The target is a DUF86 domain-containing protein.

Target sequence: MSKRDWRLFLIDMLESIEKIESYISGVSRDGFLKDEKTKDAVVRNLEIIGEAANQIPEENRKRYNDVPWTQIVGLRNRLIHGYFVVDYEIVWNVISGELSDLKIRIKKILEREGL

Starting nanobody, numbered sequentially along the chain: DVQLVESGGGLVHPGGSLRLSCAASGRTFFLGQMGWFRQAPGKDREFVAAILLGDGDTYYADSVQGRFTISRDNDKNSVYLQMNSLKPEDTAVYYCAATYSDEPLTDPSEYDYWGRGTQVTVSS

Predicted complex (target, then binder):
């Protein structure tokens, strides 16, 4: 990629994390597990996070090795067990427990890259 | 918050075996890696083994390769270290550790979460 600003993909990741946070704001684990619309919206945004991470050039990802880039790129596929089977218990644990770490680290990268 | 709690340490004869366990709480570790470090008296903390939480790939220090096996149990949010053919030089406090990175990392400073340690003593 010649002069395209790879930092836009970080912004895409951040926006999708914030959407997920908004969707589950005030939602219990049991409420999430029963809400098919919210589940679909969350999974869609996890796909966007993975795709945006995949668009970031490897040299840029290597500079920030405190982010699990390869695992994030494959995140949706790791949460799906077989045809149309999604492990929503694990999805809940990721979105309620681990995405905040990712958000903090993405914000730090943007700060260091002048945004 | 996040806690890592080791267990399974003890006293064992040379050539014996022990299985260390590390139970994580406060969140489910799905991203990054978990591993084991050890510290013998008067020495620096050194890398032993780690498992990447994505593909389950493992890596080991040369000194334990072929004798130690790291594994995990996602259902129990736990990581294990099977230690076979133990030698007196394996005597140390063993620490469970975790980090968010999915690159192979052997430097203790790269790990964000640490347990309190469990003593392993290999003696006649």
């Amino acid at each position: 990629m010649s002069k395209r600003d790879w930092r836009l993909f970080l912004i895409d990741m951040l926006e999708s994390i914030e959407k997920i946070e908004s969707y589950i704001s005030g939602v219990s684990r049991d409420g999430f597990l029963k809400d098919e619309k919210t589940k679909d919206a969350v999974v869609r945004n996890l796909e966007i996070i993975g795709e945006a991470a995949n668009q970031i050039p490897e040299e840029n990802r290597k500079r920030y090795n405190d982010v699990p880039w390869t695992q994030i790129v494959g995140l949706r596929n790791r949460l799906i067990h077989g045809y149309f089977v999604v492990d929503y218990e694990i999805v809940w644990n990721v979105i309620s427990g681990e995405l905040s770490d990712l958000k903090i680290r993405i914000k730090k990268i943007l700060e260091r890259e002048g945004l | 918050d996040v806690q890592l709690v080791e267990s399974g340490g003890g006293l064992v004869h040379p050539g014996g075996s022990l299985r260390l366990s590390c139970a994580a709480s406060g969140r489910t570790f799905f991203l990054g890696q978990m591993g084991w470090f050890r510290q013998a008296p008067g020495k620096d903390r050194e890398f032993v083994a780690a498992i990447l939480l994505g593909d389950g790939d493992t890596y080991y220090a040369d000194s334990v390769q072929g004798r130690f096996t790291i594994s995990r149990d996602n259902d129990k949010n736990s990581v294990y270290l099977q230690m076979n053919s133990l030698k007196p030089e394996d005597t140390a406090v063993y620490y469970c550790a975790a980090t968010y990175s999915d690159e192979p990392l052997t430097d203790p400073s790269e790990y964000d979460y640490w347990g309190r340690g469990t003593q392993v003593t290999v003696s006649s």

All structures and binding outcomes here were computed, and none was measured experimentally.

## Variant 1: Y100I, D102Y

Both substitutions fell in the binder's CDR3. Tyr100 had packed against target Val67, Pro68, Asp101, Leu102 and Arg105, while Asp102 lay against target Pro68 and Gln71 and hydrogen-bonded to the backbone of Thr70 and Gln71.

The variant was a far poorer predicted binder than the starting design, which remained the incumbent, or best design so far. No reliable pose emerged. Losing either the broad ring or the compact hydrogen-bond acceptor could have been responsible.

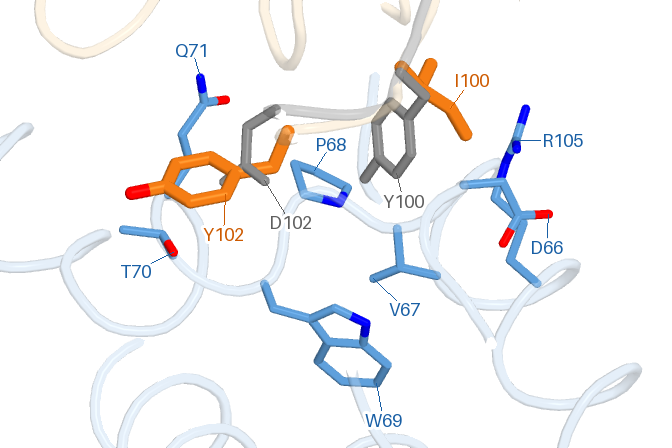
Y100I and D102Y overlaid on the earlier pose near target Pro68, Gln71 and Arg105, with old side chains gray, new ones orange and target residues blue. These views use one predicted model apiece and draw its polar contacts as dashes; only those that persist from model to model count as bonds in the text.

## Variant 2: F30T, Y113V

In CDR1, Phe30 had rested on target Leu75, Arg78, Leu79, Ile90 and Val94, its backbone hydrogen-bonding to Arg78 and Glu98. Tyr113 in CDR3 only grazed target Asp101.

Computed binding was essentially unchanged, and the incumbent stayed. Thr30 kept the backbone bonds and the Val94 contact and added a hydrogen bond to Glu98, while Val113 made no lasting contact. Binder Arg27 gained packing on target Gly97, and Tyr100 bonded to the target backbone at Glu98 and Leu102. These gains may have offset the lost ring.

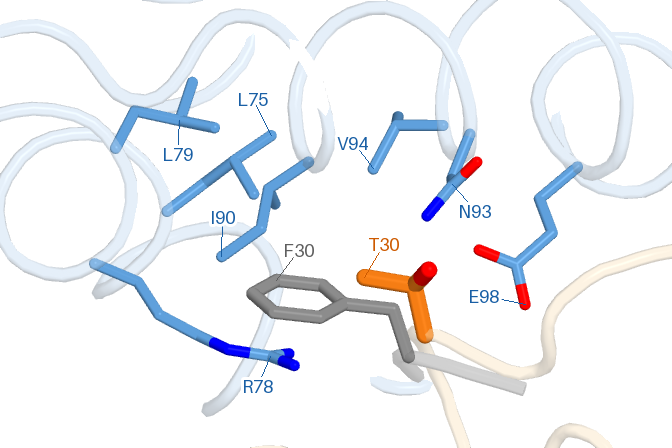
F30T beside target Leu75, Arg78, Val94 and Glu98.

## Variant 3: L53I, Y100F

The backbone of Leu53 in CDR2 had hydrogen-bonded to target Arg78. Tyr100, spanning target residues from Val67 to Arg105, lost its hydroxyl.

The modelled interface deteriorated, and the variant was dropped. Ile53 packed on target Gln71 without the Arg78 bond, and Phe100 retained only Arg105. In CDR1, Phe29 took over the Arg78 contacts from Phe30, and Thr28 lost its packing on target Asn93. Branching near the backbone at position 53 may have disturbed the fit, though neither substitution was isolated.

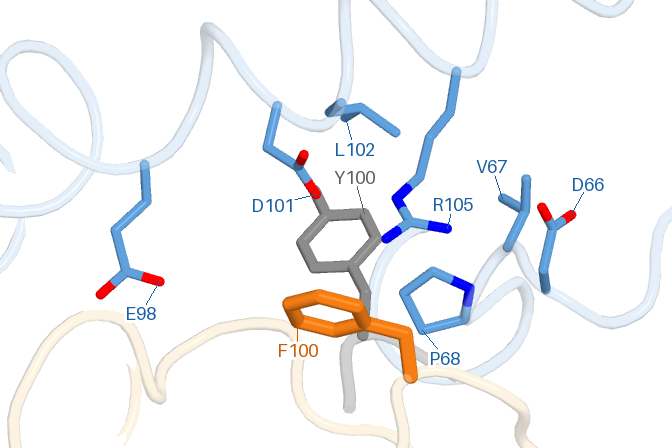
Y100F among target Pro68, Asp101, Leu102 and Arg105.

## Variant 4: L52Y, Y100W

Leu52 in CDR2 had only brushed target Gln71, whereas Tyr100 was well engaged around target Pro68 and Arg105.

This was about as good a predicted binder as the incumbent and did not replace it. Tyr52 found no steady partner. Trp100 kept the tyrosine's packing except on Val67, suggesting room for a larger ring. Binder Phe29 again replaced Phe30 at target Arg78, so that rearrangement was not necessarily costly.

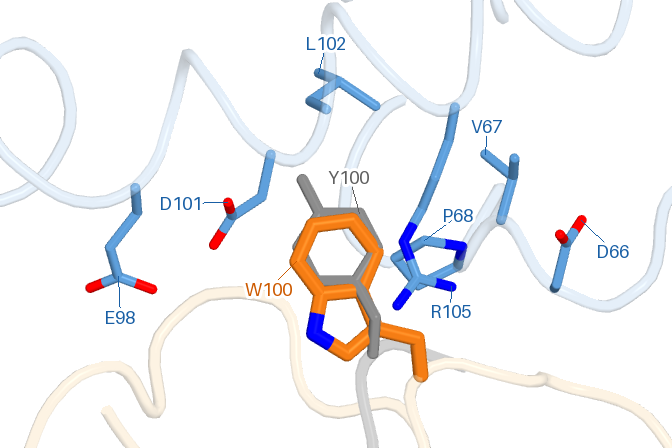
Y100W with target Pro68, Asp101, Leu102 and Arg105.

## Variant 5: Q33E, G54S, Y100S

Binder Gln33 had no regular partner, Gly54 in CDR2 lay just within reach of target Gln71 and Arg78, and Tyr100 covered the patch around target Pro68 and Leu102.

Computed binding went down sharply, leaving no trustworthy pose, and the incumbent stood. Serine is too small to replace a ring's packing surface, a plausible cause, although the new charge or the lost glycine could have contributed.

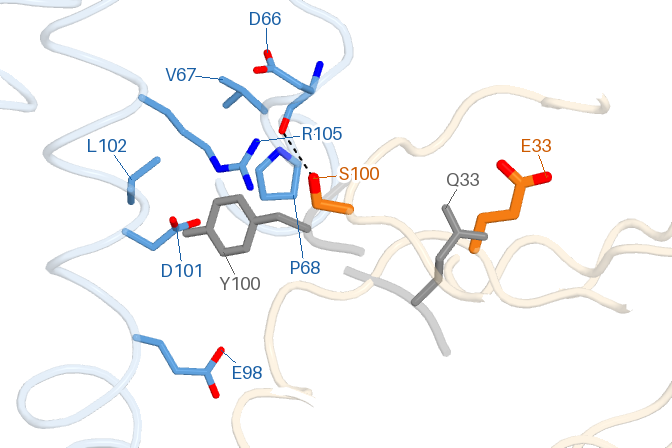
Y100S and Q33E, shown with target Pro68, Glu98, Leu102 and Arg105.

## Variant 6: L53Y, S101T

Leu53 had offered its backbone to target Arg78, and Ser101 in CDR3 had hydrogen-bonded to the backbone of target Asn65, in a loop.

The pair was predicted to impair binding and was not kept. Thr101 preserved its bond and added packing on Asn65, but Tyr53 scarcely reached target Gln71 and lost Arg78. The pose shifted, breaking the salt bridge from binder Arg27 to target Asp101. Both replacements of Leu53 had thus lost the Arg78 bond, hinting that leucine helped position this loop.

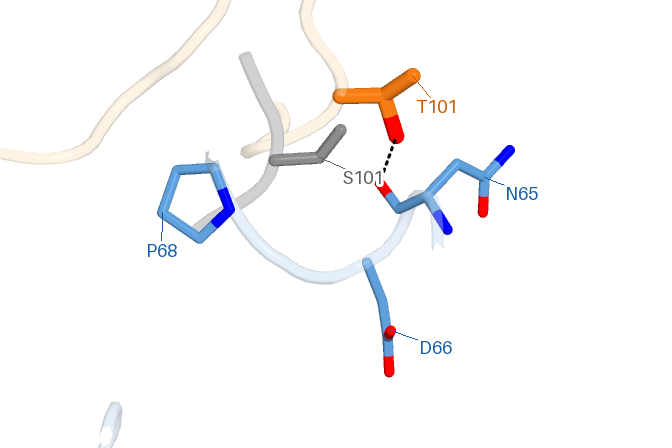
S101T next to target Asn65, Asp66 and Pro68.

## Variant 7: T28A, F30E, S101G

Thr28 in CDR1 had packed on and hydrogen-bonded to target Asn93. Phe30 occupied the largely hydrophobic patch around target Val94, and Ser101 bonded to the target backbone at Asn65.

The result was a much poorer predicted binder, with no dependable pose, and was discarded. Two hydroxyls were gone, and a carboxylate at position 30 would probably be ill suited to nonpolar surroundings near target Glu98.

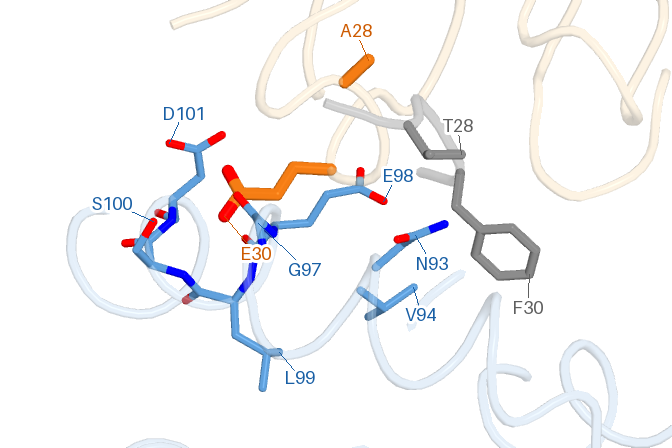
F30E and T28A superposed on the earlier pose, with target Asn93, Val94, Glu98 and Asp101.

## Variant 8: T28Y, L105S

Thr28 had sat against target Asn93, while Leu105 in CDR3 had no consistent target contact.

The modelled interface deteriorated severely, and the incumbent was retained. The binder could not be placed with confidence. Tyrosine may have been too bulky beside Asn93, or serine may have deprived CDR3 of internal hydrophobic support.

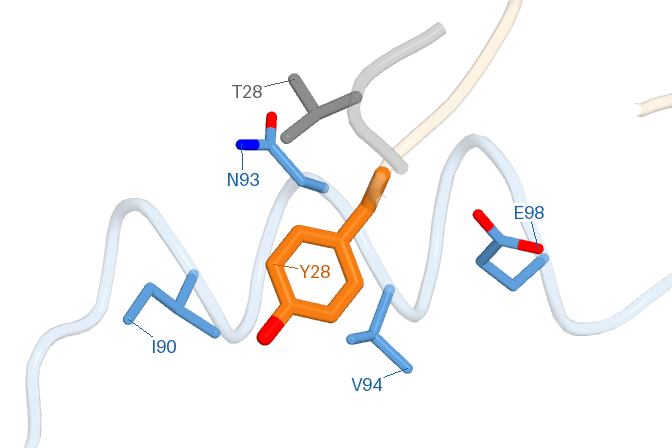
T28Y near target Ile90, Asn93, Val94 and Glu98.

## Variant 9: F30W, G32T, D102L

Phe30 had packed around target Val94. The backbone of Gly32 in CDR1 had hydrogen-bonded to target Gln71, and Asp102 to the target backbone at Thr70 and Gln71.

Computed binding fell steeply, and the variant, lacking a credible pose, was set aside. Leucine cannot reproduce aspartate's side-chain hydrogen bonds, and the added bulk at positions 30 and 32 may have crowded CDR1.

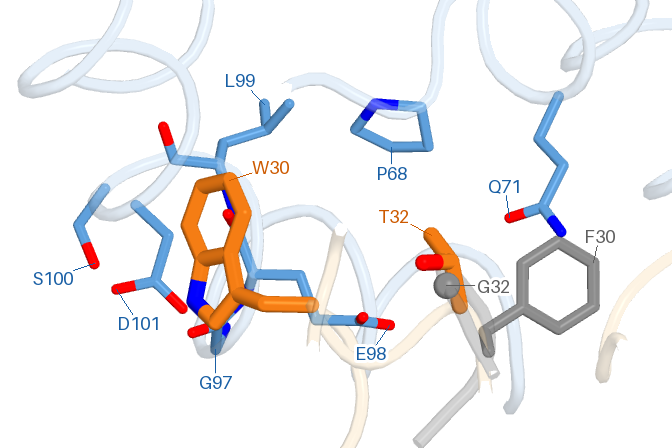
F30W and G32T laid onto the earlier pose, with target Pro68, Gln71 and Glu98.

## Variant 10: T28N, Y100F, L105F

Thr28 had engaged target Asn93, Tyr100 had packed between target Pro68 and Arg105, and Leu105 had made no steady contact.

This was a better predicted binder and became the incumbent, carrying all three substitutions forward. Asn28 preserved the packing and hydrogen bond with Asn93. Phe100 packed on target Pro68, Asp101, Leu102 and Arg105, so the hydroxyl appeared dispensable. Phe105 reached target Asn65, and binder Ser101 gained packing on target Asp66. Wider coverage of this target loop may explain the gain, though no single substitution can be credited.

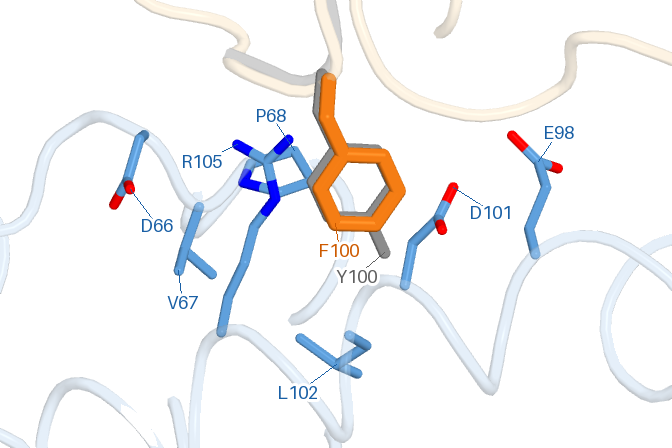
Y100F alongside target Asp66, Pro68, Leu102 and Arg105.

## Variant 11: G32L, L52M, D112R

Gly32 had bonded through its backbone to target Gln71, which Leu52 touched lightly. Asp112 in CDR3 had formed a salt bridge with target Arg105.

These substitutions were predicted to impair binding greatly and were not adopted. No pose was convincing. The charge reversal would turn attraction to Arg105 into repulsion, and leucine may not have fitted where glycine had.

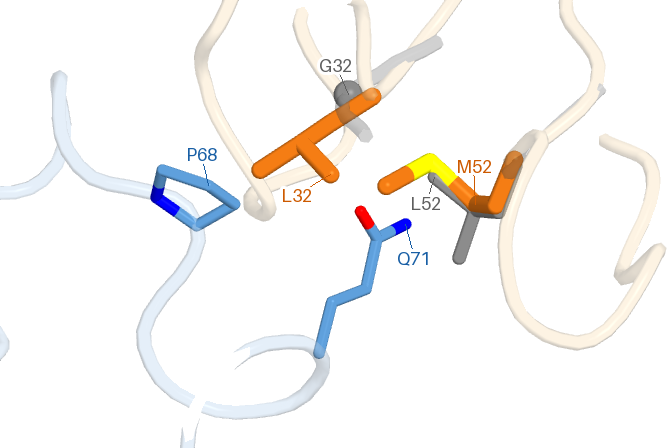
G32L and L52M overlaid on the earlier pose beside target Pro68 and Gln71.

## Variant 12: F30S, G54T

In the incumbent, Phe30 packed on target Arg78, Ile90 and Val94, with backbone bonds to Arg78 and Glu98. Gly54 skimmed target Gln71 and Arg78.

Computed binding dropped heavily, with no reliable pose, and the incumbent held. Threonine had been tolerated at position 30, but serine lacks its methyl group and may pack too little. Alternatively, CDR2 may have needed glycine's flexibility.

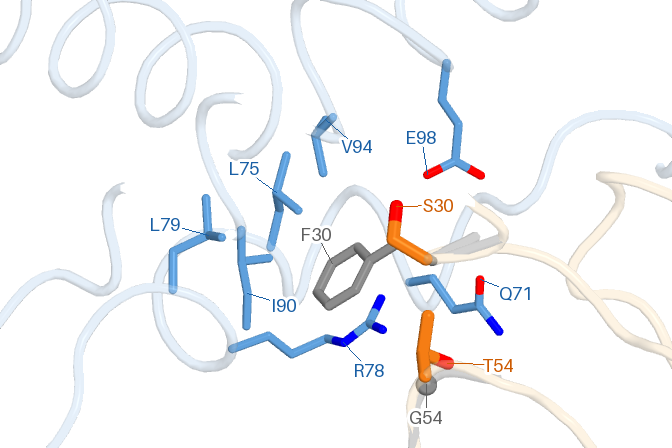
F30S and G54T placed on the earlier pose near target Gln71, Arg78 and Val94.

## Variant 13: F30I, F105M

Phe30 had lain against target Arg78, Ile90 and Val94, and Phe105 against target Asn65.

The modelled interface improved, and both substitutions passed into a new incumbent. Ile30 kept the backbone bonds to target Arg78 and Glu98 and packed on Asn93 and Val94. Met105 still reached Asn65, while binder Ser101 lost its packing on target Asp66. The aliphatic side chains may have fitted more comfortably than rings, but the contacts alone did not explain the improvement.

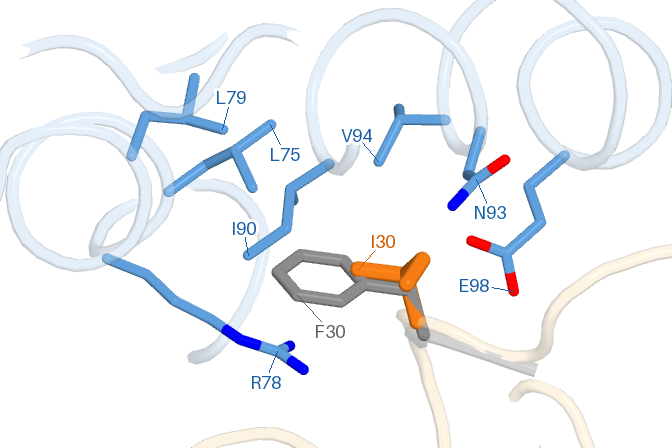
F30I among target Arg78, Asn93, Val94 and Glu98.

## Variant 14: N28Y, L31Y, Y113F

Asn28 had hydrogen-bonded to target Asn93. Leu31 in CDR1 had packed on target Glu98 and bonded to it through the backbone, and Tyr113 lay at the fringe, by target Asp101.

The variant was a far poorer predicted binder and was rejected. As before with tyrosine at position 28, no confident placement was found. Crowding in CDR1 seemed likely, although either new tyrosine could have caused it.

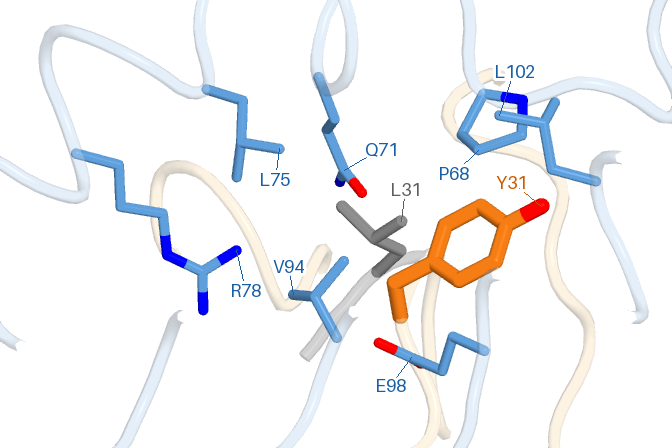
L31Y superposed on the earlier pose, with target Pro68, Val94, Glu98 and Leu102.

## Variant 15: I30F, M105T

Ile30 had packed on target Asn93 and Val94, and Met105 on target Asn65.

Computed binding went down a long way, so the incumbent remained. Phe30 kept the backbone bonds and packed on target Ile90 and Val94, while Thr105 lost Asn65. Framework Arg72 no longer lay near the like-charged target Arg78, which should have helped if anything. Since Phe30 had served in earlier incumbents, the short, polar Thr105 was the stronger suspect, though these modest contact changes hardly explained so large a loss.

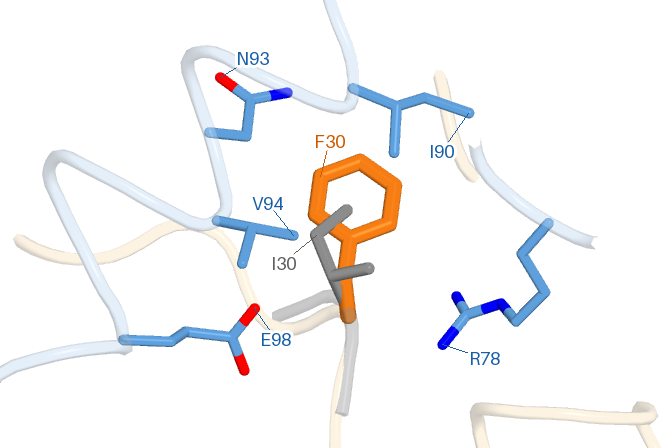
I30F beside target Arg78, Ile90, Val94 and Glu98.

## Variant 16: I30T, L31K

Binder Ile30 and Leu31 had both made backbone bonds to target Glu98, packing on target Val94 and Glu98 respectively.

The modelled interface deteriorated drastically, no pose could be trusted, and neither substitution was kept. The earlier tolerance of Thr30, albeit in another background, pointed toward Lys31. Despite the nearby glutamate, this position may need nonpolar packing more than an opposite charge.

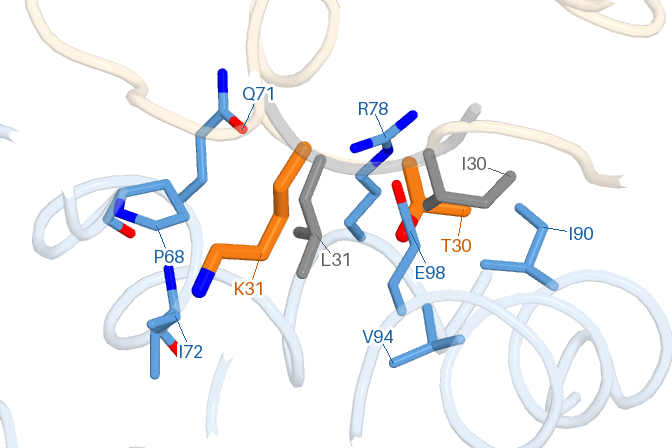
I30T and L31K laid onto the earlier pose near target Arg78, Val94 and Glu98.

## Variant 17: R27L, F29L, Y113M

Arg27 in CDR1 had formed salt bridges with target Glu98 and Asp101, packed on Gly97 and bonded to its backbone. Binder Phe29 and Tyr113 made only glancing contact with target Glu98 and Asp101 respectively.

The substitutions were predicted to impair binding severely, and the incumbent stayed. No dependable pose was obtained. Leucine could not supply arginine's charge pairing, the most evident explanation, although the two lost rings may also have supported the binder's loops.

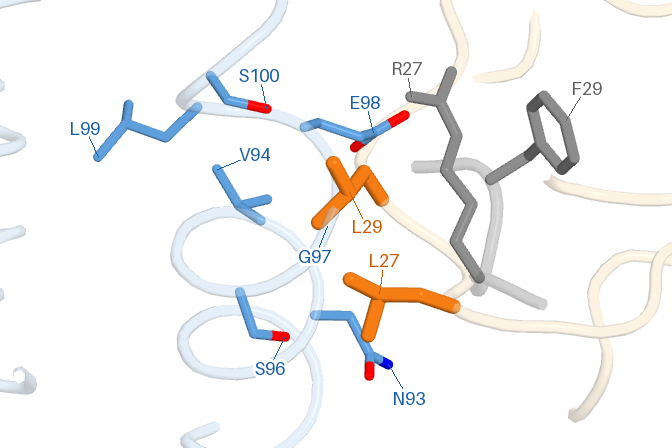
R27L and F29L overlaid on the earlier pose, with target Asn93, Gly97 and Glu98.

## The final design

Variant 13 was the best overall: DVQLVESGGGLVHPGGSLRLSCAASGRNFILGQMGWFRQAPGKDREFVAAILLGDGDTYYADSVQGRFTISRDNDKNSVYLQMNSLKPEDTAVYYCAATFSDEPMTDPSEYDYWGRGTQVTVSS

With T28N, F30I, Y100F and L105M, it was a far better predicted binder than the starting design, although its modelled interface was only moderately confident.

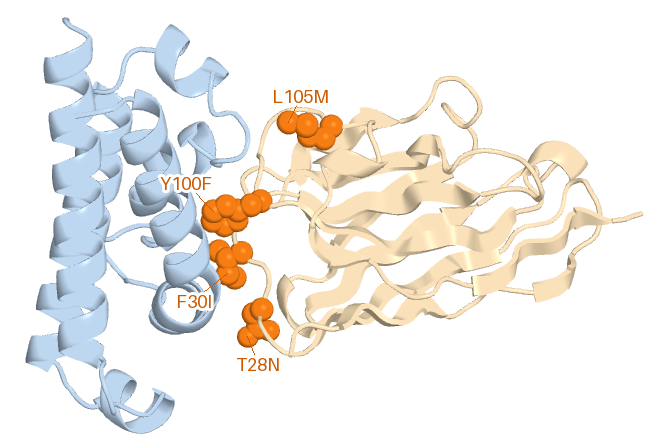
The whole final complex, with the target pale blue, the binder pale orange and side chains that differ from the start as orange spheres.

## What the predictions favored

CDR1 and CDR3 carried the interface. In CDR1, the predictions favored arginine at position 27 facing target Glu98 and Asp101, and a small polar residue at 28 for target Asn93. Position 30 suited a side chain able to pack on target Val94, isoleucine in the best design, with its backbone bonded to Arg78 and Glu98. Leu31 and Gly32 supplied further backbone bonds to target Glu98 and Gln71.

In CDR3, they favored an aromatic ring at position 100 against target Pro68, Leu102 and Arg105, and a hydroxyl at 101 with a long hydrophobic side chain at 105 for target Asn65. Aspartates at 102 and 112 suited the target backbone at Thr70 and Gln71 and the charge of target Arg105, respectively.

The predictions argued against tyrosine at binder position 28, serine, glutamate or tryptophan at 30, nonaromatic residues at 100, small polar residues at 105 and charge reversal at 112. Replacing Arg27, Leu31, Gly32, Leu53, Gly54 or Asp102 also accompanied poorer predicted binding. Because every variant combined substitutions, each of these preferences remained an inference.